# Nanobody replacements against a bacterial acylphosphatase

Target, a bacterial acylphosphatase: MSKENLKHLTVKIYGRVQGINFRSSAREEAENLNIKGFVRNERDDSVLIEAEGTKENLEELLAWCKKGPLRAEVERVEIEEKDIVGYKNFEIQYS

Starting nanobody (the binder), numbered sequentially along the chain: QVQLQESGGGLVQAGGSLRLSCAASGNVSIILRMGWYRQAPGKEREFVAAISLFGITKYADSVKGRFTISRDNAKNTVYLQMNSLKPEDTAVYYCASDFDEYWGQGTQVTVSS

A model of the two together, with the target as the first chain:
């Protein structure tokens, strides 16, 4: 396990995912996994997560994202790898 | 929905090599883990190897050093390179994904002495 191998993923989550505490649940999961970045709702009804963490922890976050919180109906998760930004915490953003 | 299709099985002499492939289709979401299990007649299915989205691998002790799992994310395909094959490697090999939620139909590998 290597703490120095950080990655940045942009994650878009589609489905019935807004208005059901997805963002607060995602922050809790990210904090438990020492993942930095943010989560926000998007105009296309998706949820966006920018996440920085280790490979292993990001994969755990993605596994969670495929299910979401209890009332979510996640239909699709898309990812894109990005350059490291250096987020210091994990925030909920309101857009 | 993910559908998995294995290929590359066959008959090979002990000491030989085979390369299995597993192609995933139904591409509406990411596939986090892909791997291989095997089942010999009259035995329980056993884990062989797995690879994560970012290339983290795990192997059963019985195949370490002889088998190599790899993955092509652009093709949604996982490969199992099997070298130094032994008769005890004879089994139906199954591809599995996403914590064993999806399974292929299996491909037969037979290693003769």
């Amino acid at each position: 396990m290597s703490k120095e191998n950080l990655k940045h993923l942009t994650v878009k989550i589609y489905g019935r995912v807004q208005g059901i505490n997805f963002r607060s649940s995602a922050r809790e999961e990210a904090e438990n996994l020492n993942i930095k970045g943010f989560v926000r709702n998007e105009r296309d009804d998706s949820v966006l997560i920018e996440a920085e963490g280790t490979k292993e922890n990001l994969e755990e976050l993605l596994a969670w994202c495929k299910k979401g919180p209890l009332r979510a109906e996640v239909e699709r998760v898309e990812i894109e790898e990005k350059d490291i930004v250096g987020y210091k915490n994990f925030e909920i953003q309101y857009s | 929905q993910v559908q998995l299709q294995e290929s590359g099985g066959g008959l090979v002499q002990a000491g030989g090599s085979l390369r299995l492939s597993c192609a995933a289709s139904g591409n509406v979401s990411i596939i986090l883990r892909m791997g291989w299990y095997r089942q010999a007649p009259g035995k329980e299915r056993e884990f062989v190897a797995a690879i994560s989205l970012f290339g983290i691998t795990k192997y059963a002790d019985s195949v370490k050093g002889r088998f190599t799992i790899s993955r092509d994310n652009a093709k949604n395909t996982v490969y199992l390179q099997m070298n130094s094959l032994k008769p005890e490697d004879t089994a139906v090999y199954y591809c599995a994904s996403d914590f064993d939620e999806y399974w292929g139909q299996g491909t037969q590998v037979t290693v003769s002495s």

Every structure and outcome here reflects a computational prediction of the interface, and none was measured in a lab.

## Binder position 54 and the CDR1 loop

In our computational screen, F54→L was predicted to strengthen binding. The binder's F54, in CDR2, had rested against the target's K7, L9, K55 and E59, with a backbone hydrogen bond to E59. Leucine kept all of this except the K7 contact, and the neighboring binder L53 now reached target I79. The smaller side chain may have settled more easily between the target's helix and strands. This candidate became the baseline.

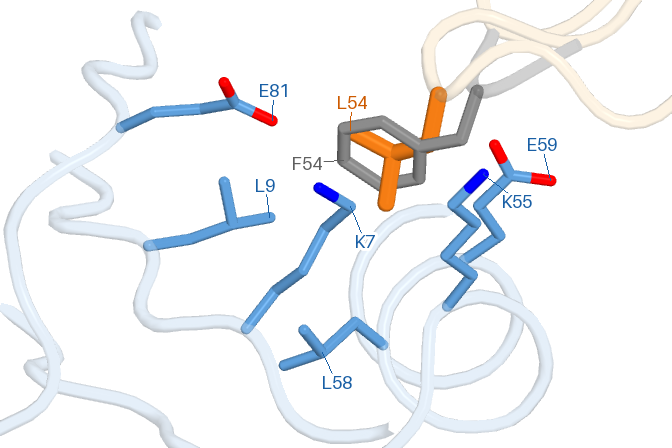
F54→L near target K7, L9, K55 and E59, with the old side chain gray, the new one orange and target residues blue. Throughout, dashed lines are the polar contacts of just the one model drawn; the description keeps to bonds found in a majority of the models.

The S29→E + I30→Q + L32→K + I56→V change was predicted to hurt binding severely. No reliable placement on the target emerged. In the baseline, binder I30 and L32 had covered a largely nonpolar patch including target L62, A63, V77 and I79, while S29 hydrogen-bonded to the V77 backbone and I56 lay against K55 and E56. Polar side chains probably suited that patch poorly, though no single replacement could be blamed.

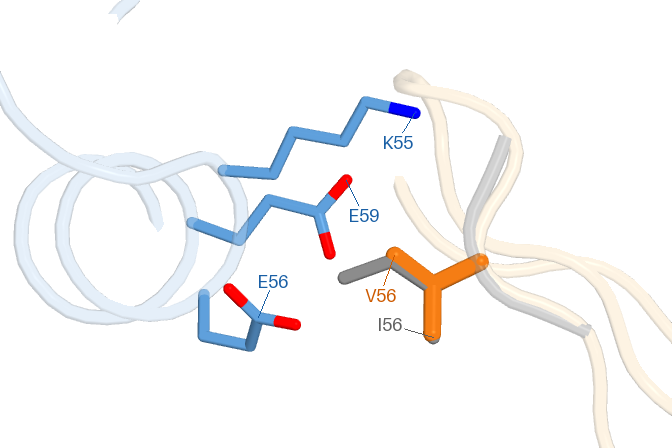
I56→V, laid onto the earlier design's pose, near target K55, E56 and E59.

With S29→I made, binding was expected to be comparable. The binder's serine gave up its hydrogen bond to the backbone of target V77, and isoleucine leaned on target E75 and R76 instead. The exchange appeared to be an even one, and the baseline stayed.

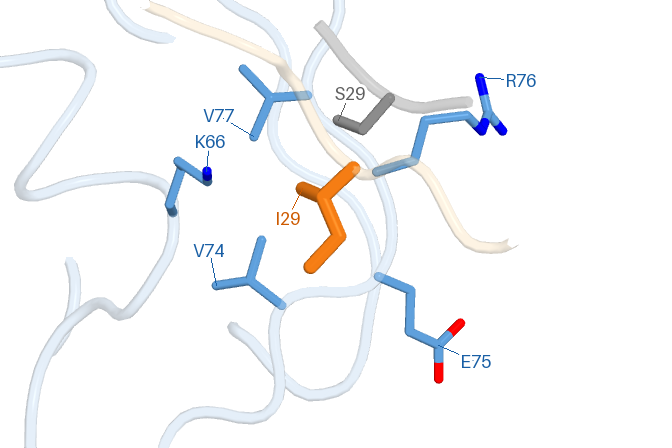
S29→I near target V74, E75, R76 and V77.

For S29→I + T57→I + F99→G + D100→G, the computed call was better. Binder I29 lay along target V74, R76 and V77, whereas positions 57, 99 and 100 had no lasting hold on the target before or after. Binder L54 gained a backbone hydrogen bond to target K55, and L32 lost contact with K66. Since S29→I alone had been neutral, the other replacements presumably contributed, perhaps by letting the loops shift, but their shares could not be separated. All four entered the baseline.

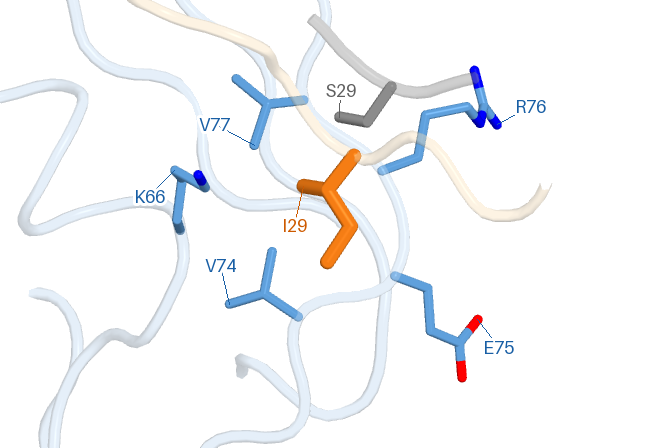
S29→I, one replacement in this candidate, near target K66 and V74 through V77.

## CDR1 and CDR2 along the target helix

Relative to the baseline, the L54→I variant greatly reduced predicted binding. Isoleucine still touched target L9, K55 and E59, but it lost L58 and the backbone hydrogen bonds to K55 and E59. Binder L53 also lost its bond to E59, although I29 gained a backbone bond to target V77. Isoleucine branches closer to the main chain than leucine does, which may have kept CDR2 from sitting snugly against the helix.

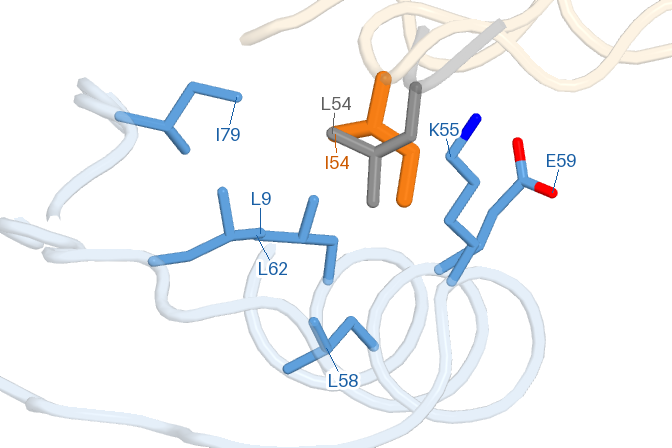
L54→I among target L9, K55, L58 and E59.

The screen predicted that I29→L + G55→L + I56→Q + D98→F would weaken binding sharply. The candidate could not be positioned with confidence. Phenylalanine removed the charge behind binder D98's salt bridge to target K66, and leucine added bulk where binder G55 had only grazed target E59. The contacts of I29 with the target strand and of I56 with the helix were also at stake, so the cause remained open. The baseline was kept.

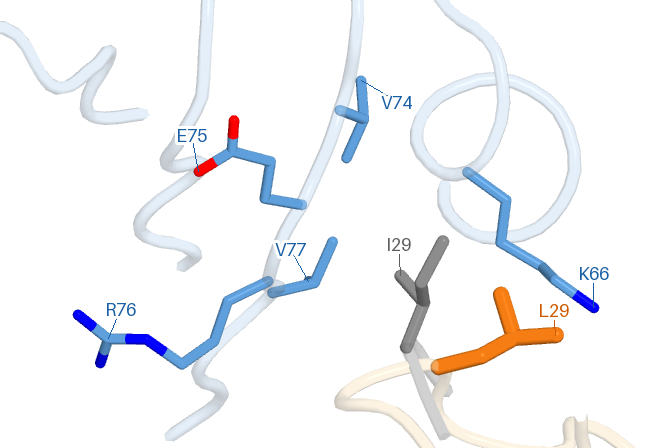
I29→L, laid onto the earlier design's pose, near target K66 and V74 through V77.

The I29→L + L32→Y + L53→G + G55→L change hurt modelled binding badly. It too yielded no trustworthy complex. Tyrosine put a large ring where binder L32 had met target L62 and A63, and glycine may have loosened the backbone through which L53 bonded to target E59. I29→L and G55→L had also been in the previous candidate, but neither was tested alone.

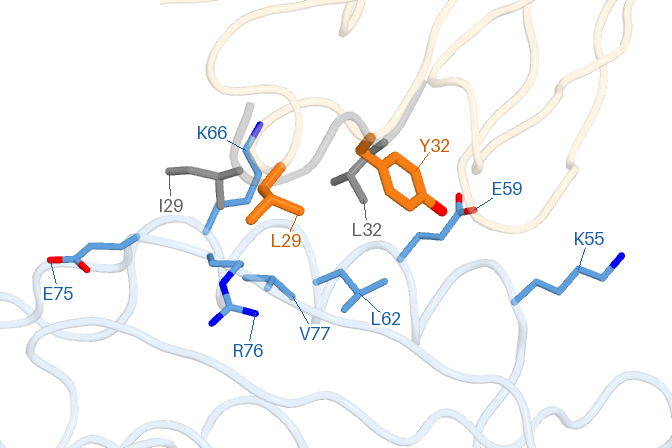
L32→Y and I29→L, laid onto the earlier design's pose, near target E59, L62, K66 and V77.

With L32→K made, binding was expected to be far poorer. No dependable binding arrangement was found. The binder's leucine had covered target L62 and A63, so lysine would have brought a charge onto a nonpolar surface, close to the like charge of target K66. This replacement might have been enough to explain the earlier CDR1 candidate that contained it.

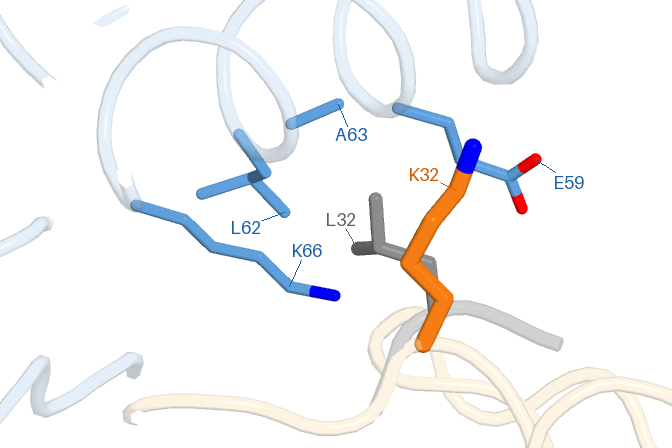
L32→K near target E59, L62, A63 and K66.

For L54→G, the computed call was far worse. The binder no longer had a well-defined position on the target. Glycine could in principle still form backbone hydrogen bonds, but it had no side chain to lay against target L9, K55, L58 and E59. That packing probably helped hold the bonds in place.

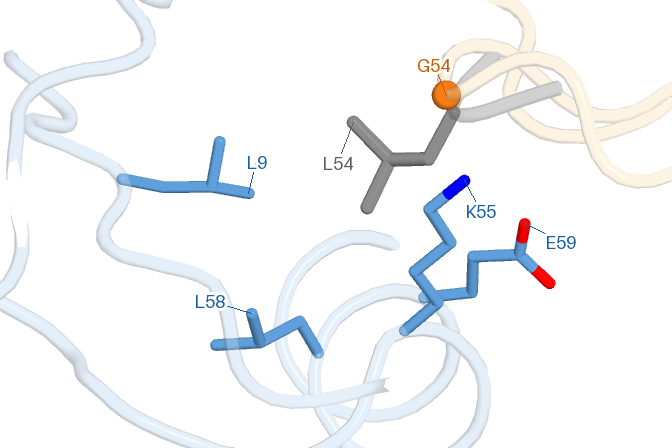
L54→G near target L9, K55, L58 and E59.

The I29→P + S52→D + L53→M + L54→V variant reduced predicted binding by a wide margin. Its placement was too uncertain to read contacts from. Aspartate would have put a negative charge where binder S52 hydrogen-bonded to the acidic target E59, and valine at 54 shared isoleucine's early branching. Proline may also have constrained CDR1. None of these explanations was isolated, and the baseline held.

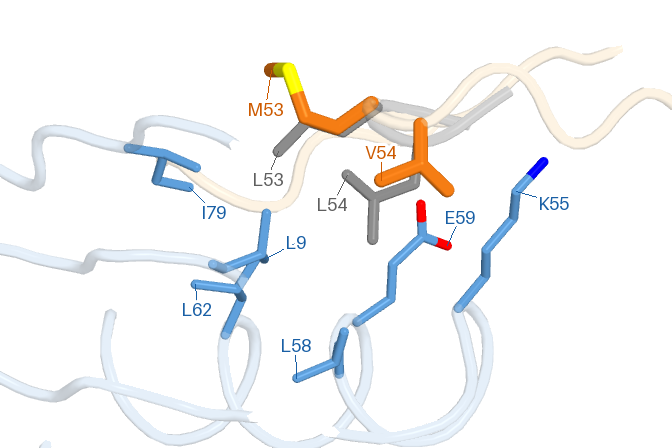
L54→V and L53→M, laid onto the earlier design's pose, near target L9, L58, E59 and I79.

In the screen, L32→I + L53→I + L54→F + D98→S was predicted to weaken binding greatly. Binder F54 touched everything leucine had, plus target L62, while I53 reached I79 and I32 traded A63 for E59. However, the backbone hydrogen bonds from binder positions 53 and 54 disappeared, and S98 only brushed target K66 where aspartate had formed a salt bridge. The extra nonpolar contact apparently could not make up for those polar links.

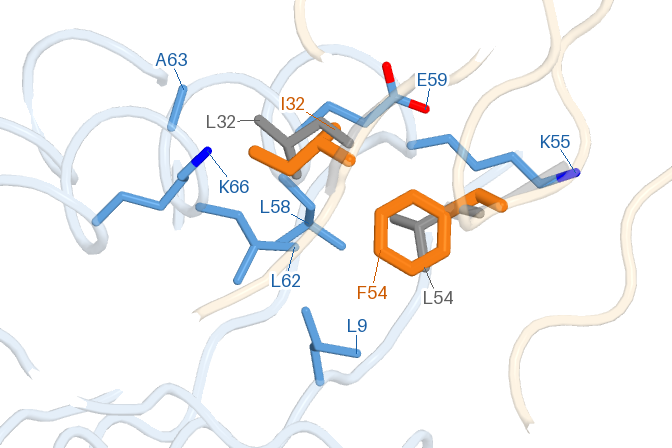
L54→F and L32→I near target L9, L58, E59, L62 and A63.

The I29→S + L53→F + L54→I + D98→I change was computed to hurt binding severely. No convincing complex formed. It included L54→I, already very costly alone. It also shrank the binder side chain lying on target V74, R76 and V77, enlarged position 53, and removed the charge that paired with target K66. The baseline was unchanged.

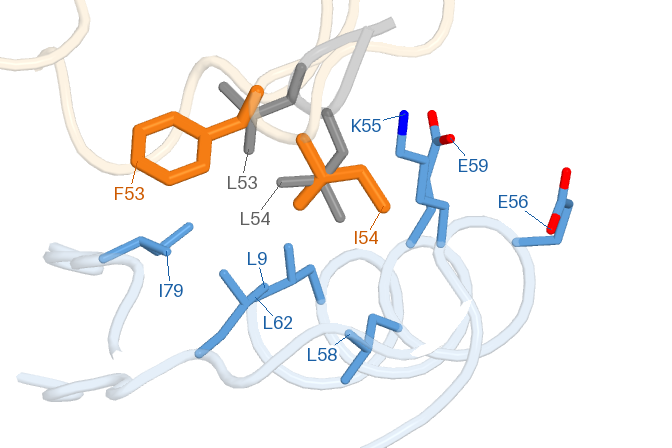
L54→I and L53→F near target L9, K55, E59, L62 and I79.

With L53→R made, binding was likely to be much poorer, according to the prediction. The binder could not be placed reliably. L53's steady link to target E59 ran through the backbone, so that contact did not explain the loss. Arginine might have seemed a natural partner for glutamate, but it may instead have pointed toward the nonpolar target L62 and I79.

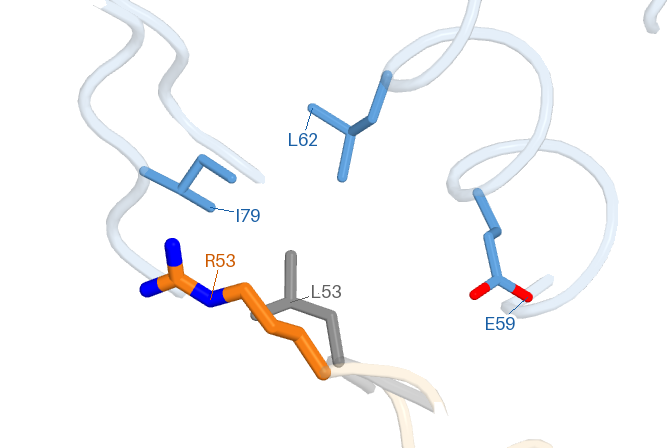
L53→R near target E59, L62 and I79.

## The strand edge and the surroundings of target E59 and K66

For V28→I, the computed call was better. The binder's valine had made no persistent contact, and isoleucine only skimmed target E75. The larger difference lay next door, where binder I29 gained contacts with target K66 and E75 and exchanged its packing against V77 for a backbone-to-backbone hydrogen bond. The replacement probably acted indirectly, by adjusting how CDR1 met the strand. It joined the baseline.

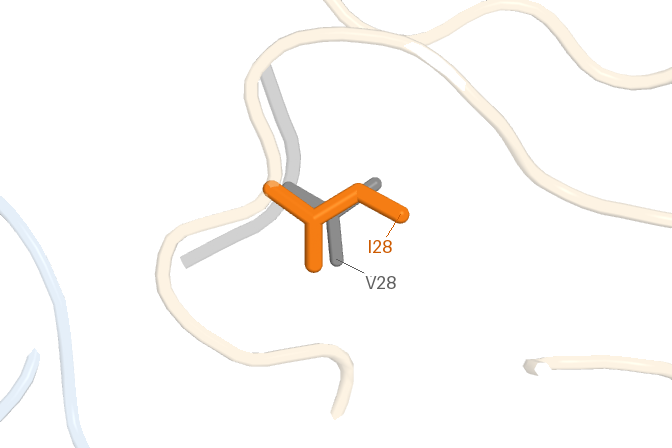
V28→I, with no target residue close enough to be drawn.

Against this baseline, the L54→Y variant reduced predicted binding steeply. Tyrosine kept the contacts with target L9, K55 and E59 and the backbone bond to E59, but lost the bond to K55. Farther away, binder I29 let go of target K66, V74 and E75 while regaining packing against V77. The bulky ring may have tilted the whole binder, consistent with leucine's earlier advantage over phenylalanine.

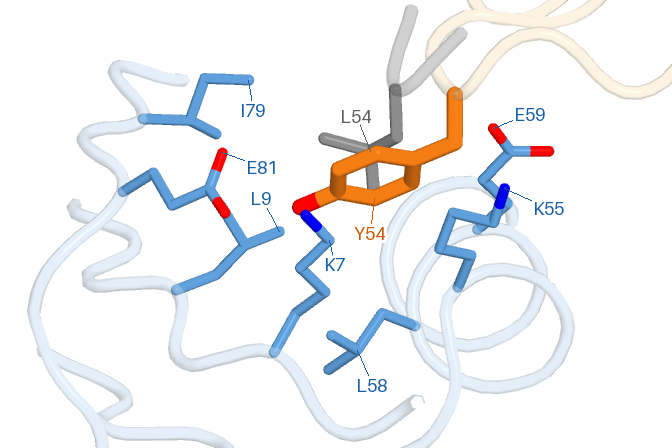
L54→Y near target K7, L9, K55, E59 and E81.

Our screen predicted that S52→F would weaken binding. The binder's serine had hydrogen-bonded to target E59, whereas phenylalanine could only rest against it. Binder L54 also lost its backbone bond to target K55. A small hydroxyl group seemed to suit the carboxylate better than a ring did, and serine stayed.

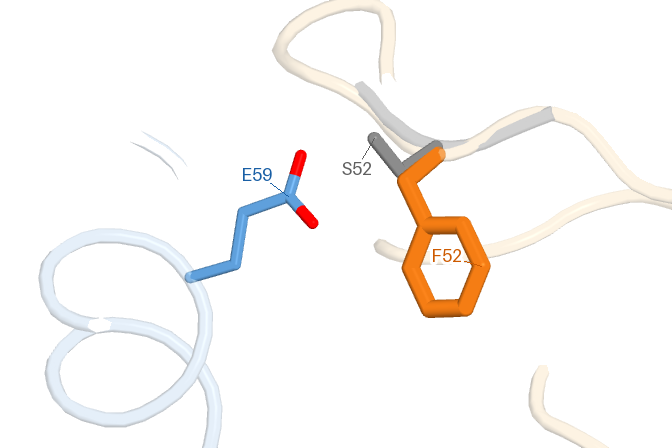
S52→F beside target E59.

The E101→R change was neutral for predicted binding. Binder E101, in CDR3, had formed a salt bridge with target K66, and arginine made no stable contact. Binder I29 lost its K66 contact and its backbone bond to V77, and L53 lost I79, while I29 gained packing against V77 and I30 against L62. The salt bridge looked dispensable, perhaps because binder D98 also paired with K66. The baseline retained E101.

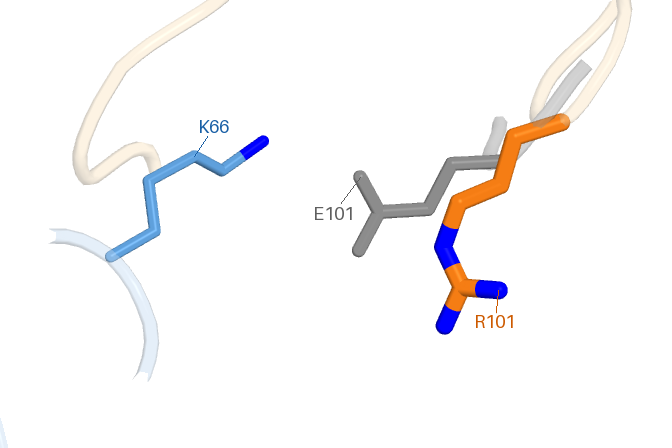
E101→R near target K66.

## What this target favors in a binder

The best design carried V28→I + S29→I + F54→L + T57→I + F99→G + D100→G. It was predicted to bind far better than the starting nanobody, with moderate confidence in the modelled interface.

Final sequence: QVQLQESGGGLVQAGGSLRLSCAASGNIIIILRMGWYRQAPGKEREFVAAISLLGIIKYADSVKGRFTISRDNAKNTVYLQMNSLKPEDTAVYYCASDGGEYWGQGTQVTVSS

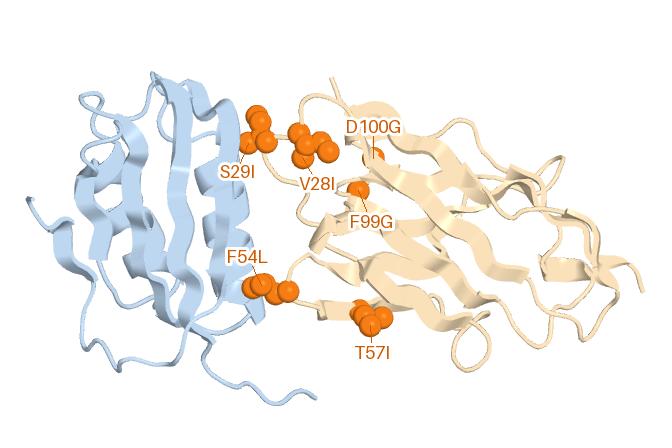
The final complex, with the target pale blue, the binder pale orange and side chains that differ from the start as orange spheres.

Along the target helix, the predictions favored leucine at binder position 54, against target L9, K55 and E59. They also favored a small hydrogen-bonding side chain at 52 and a CDR2 backbone able to bond to E59 and K55. Leucine was preferred at 32, over target L62 and A63, and at 53, beside I79. Binder I30 (against K66 and V77) and I56 (against K55 and E56) completed this surface, though neither was varied alone.

At the target strand from V74 to V77, the favored design had isoleucines at binder positions 28 and 29, although I29 brought no gain by itself. It faced target K66 with acidic D98 and E101. The latter could be replaced without predicted cost, while D98 was only changed alongside other positions.

The predictions argued against positive charge at binder 32 or 53, a bulky ring at 52, and glycine, isoleucine or aromatic rings at 54. They favored side chains that filled the nonpolar patches while leaving the hydrogen bonds to the target helix intact.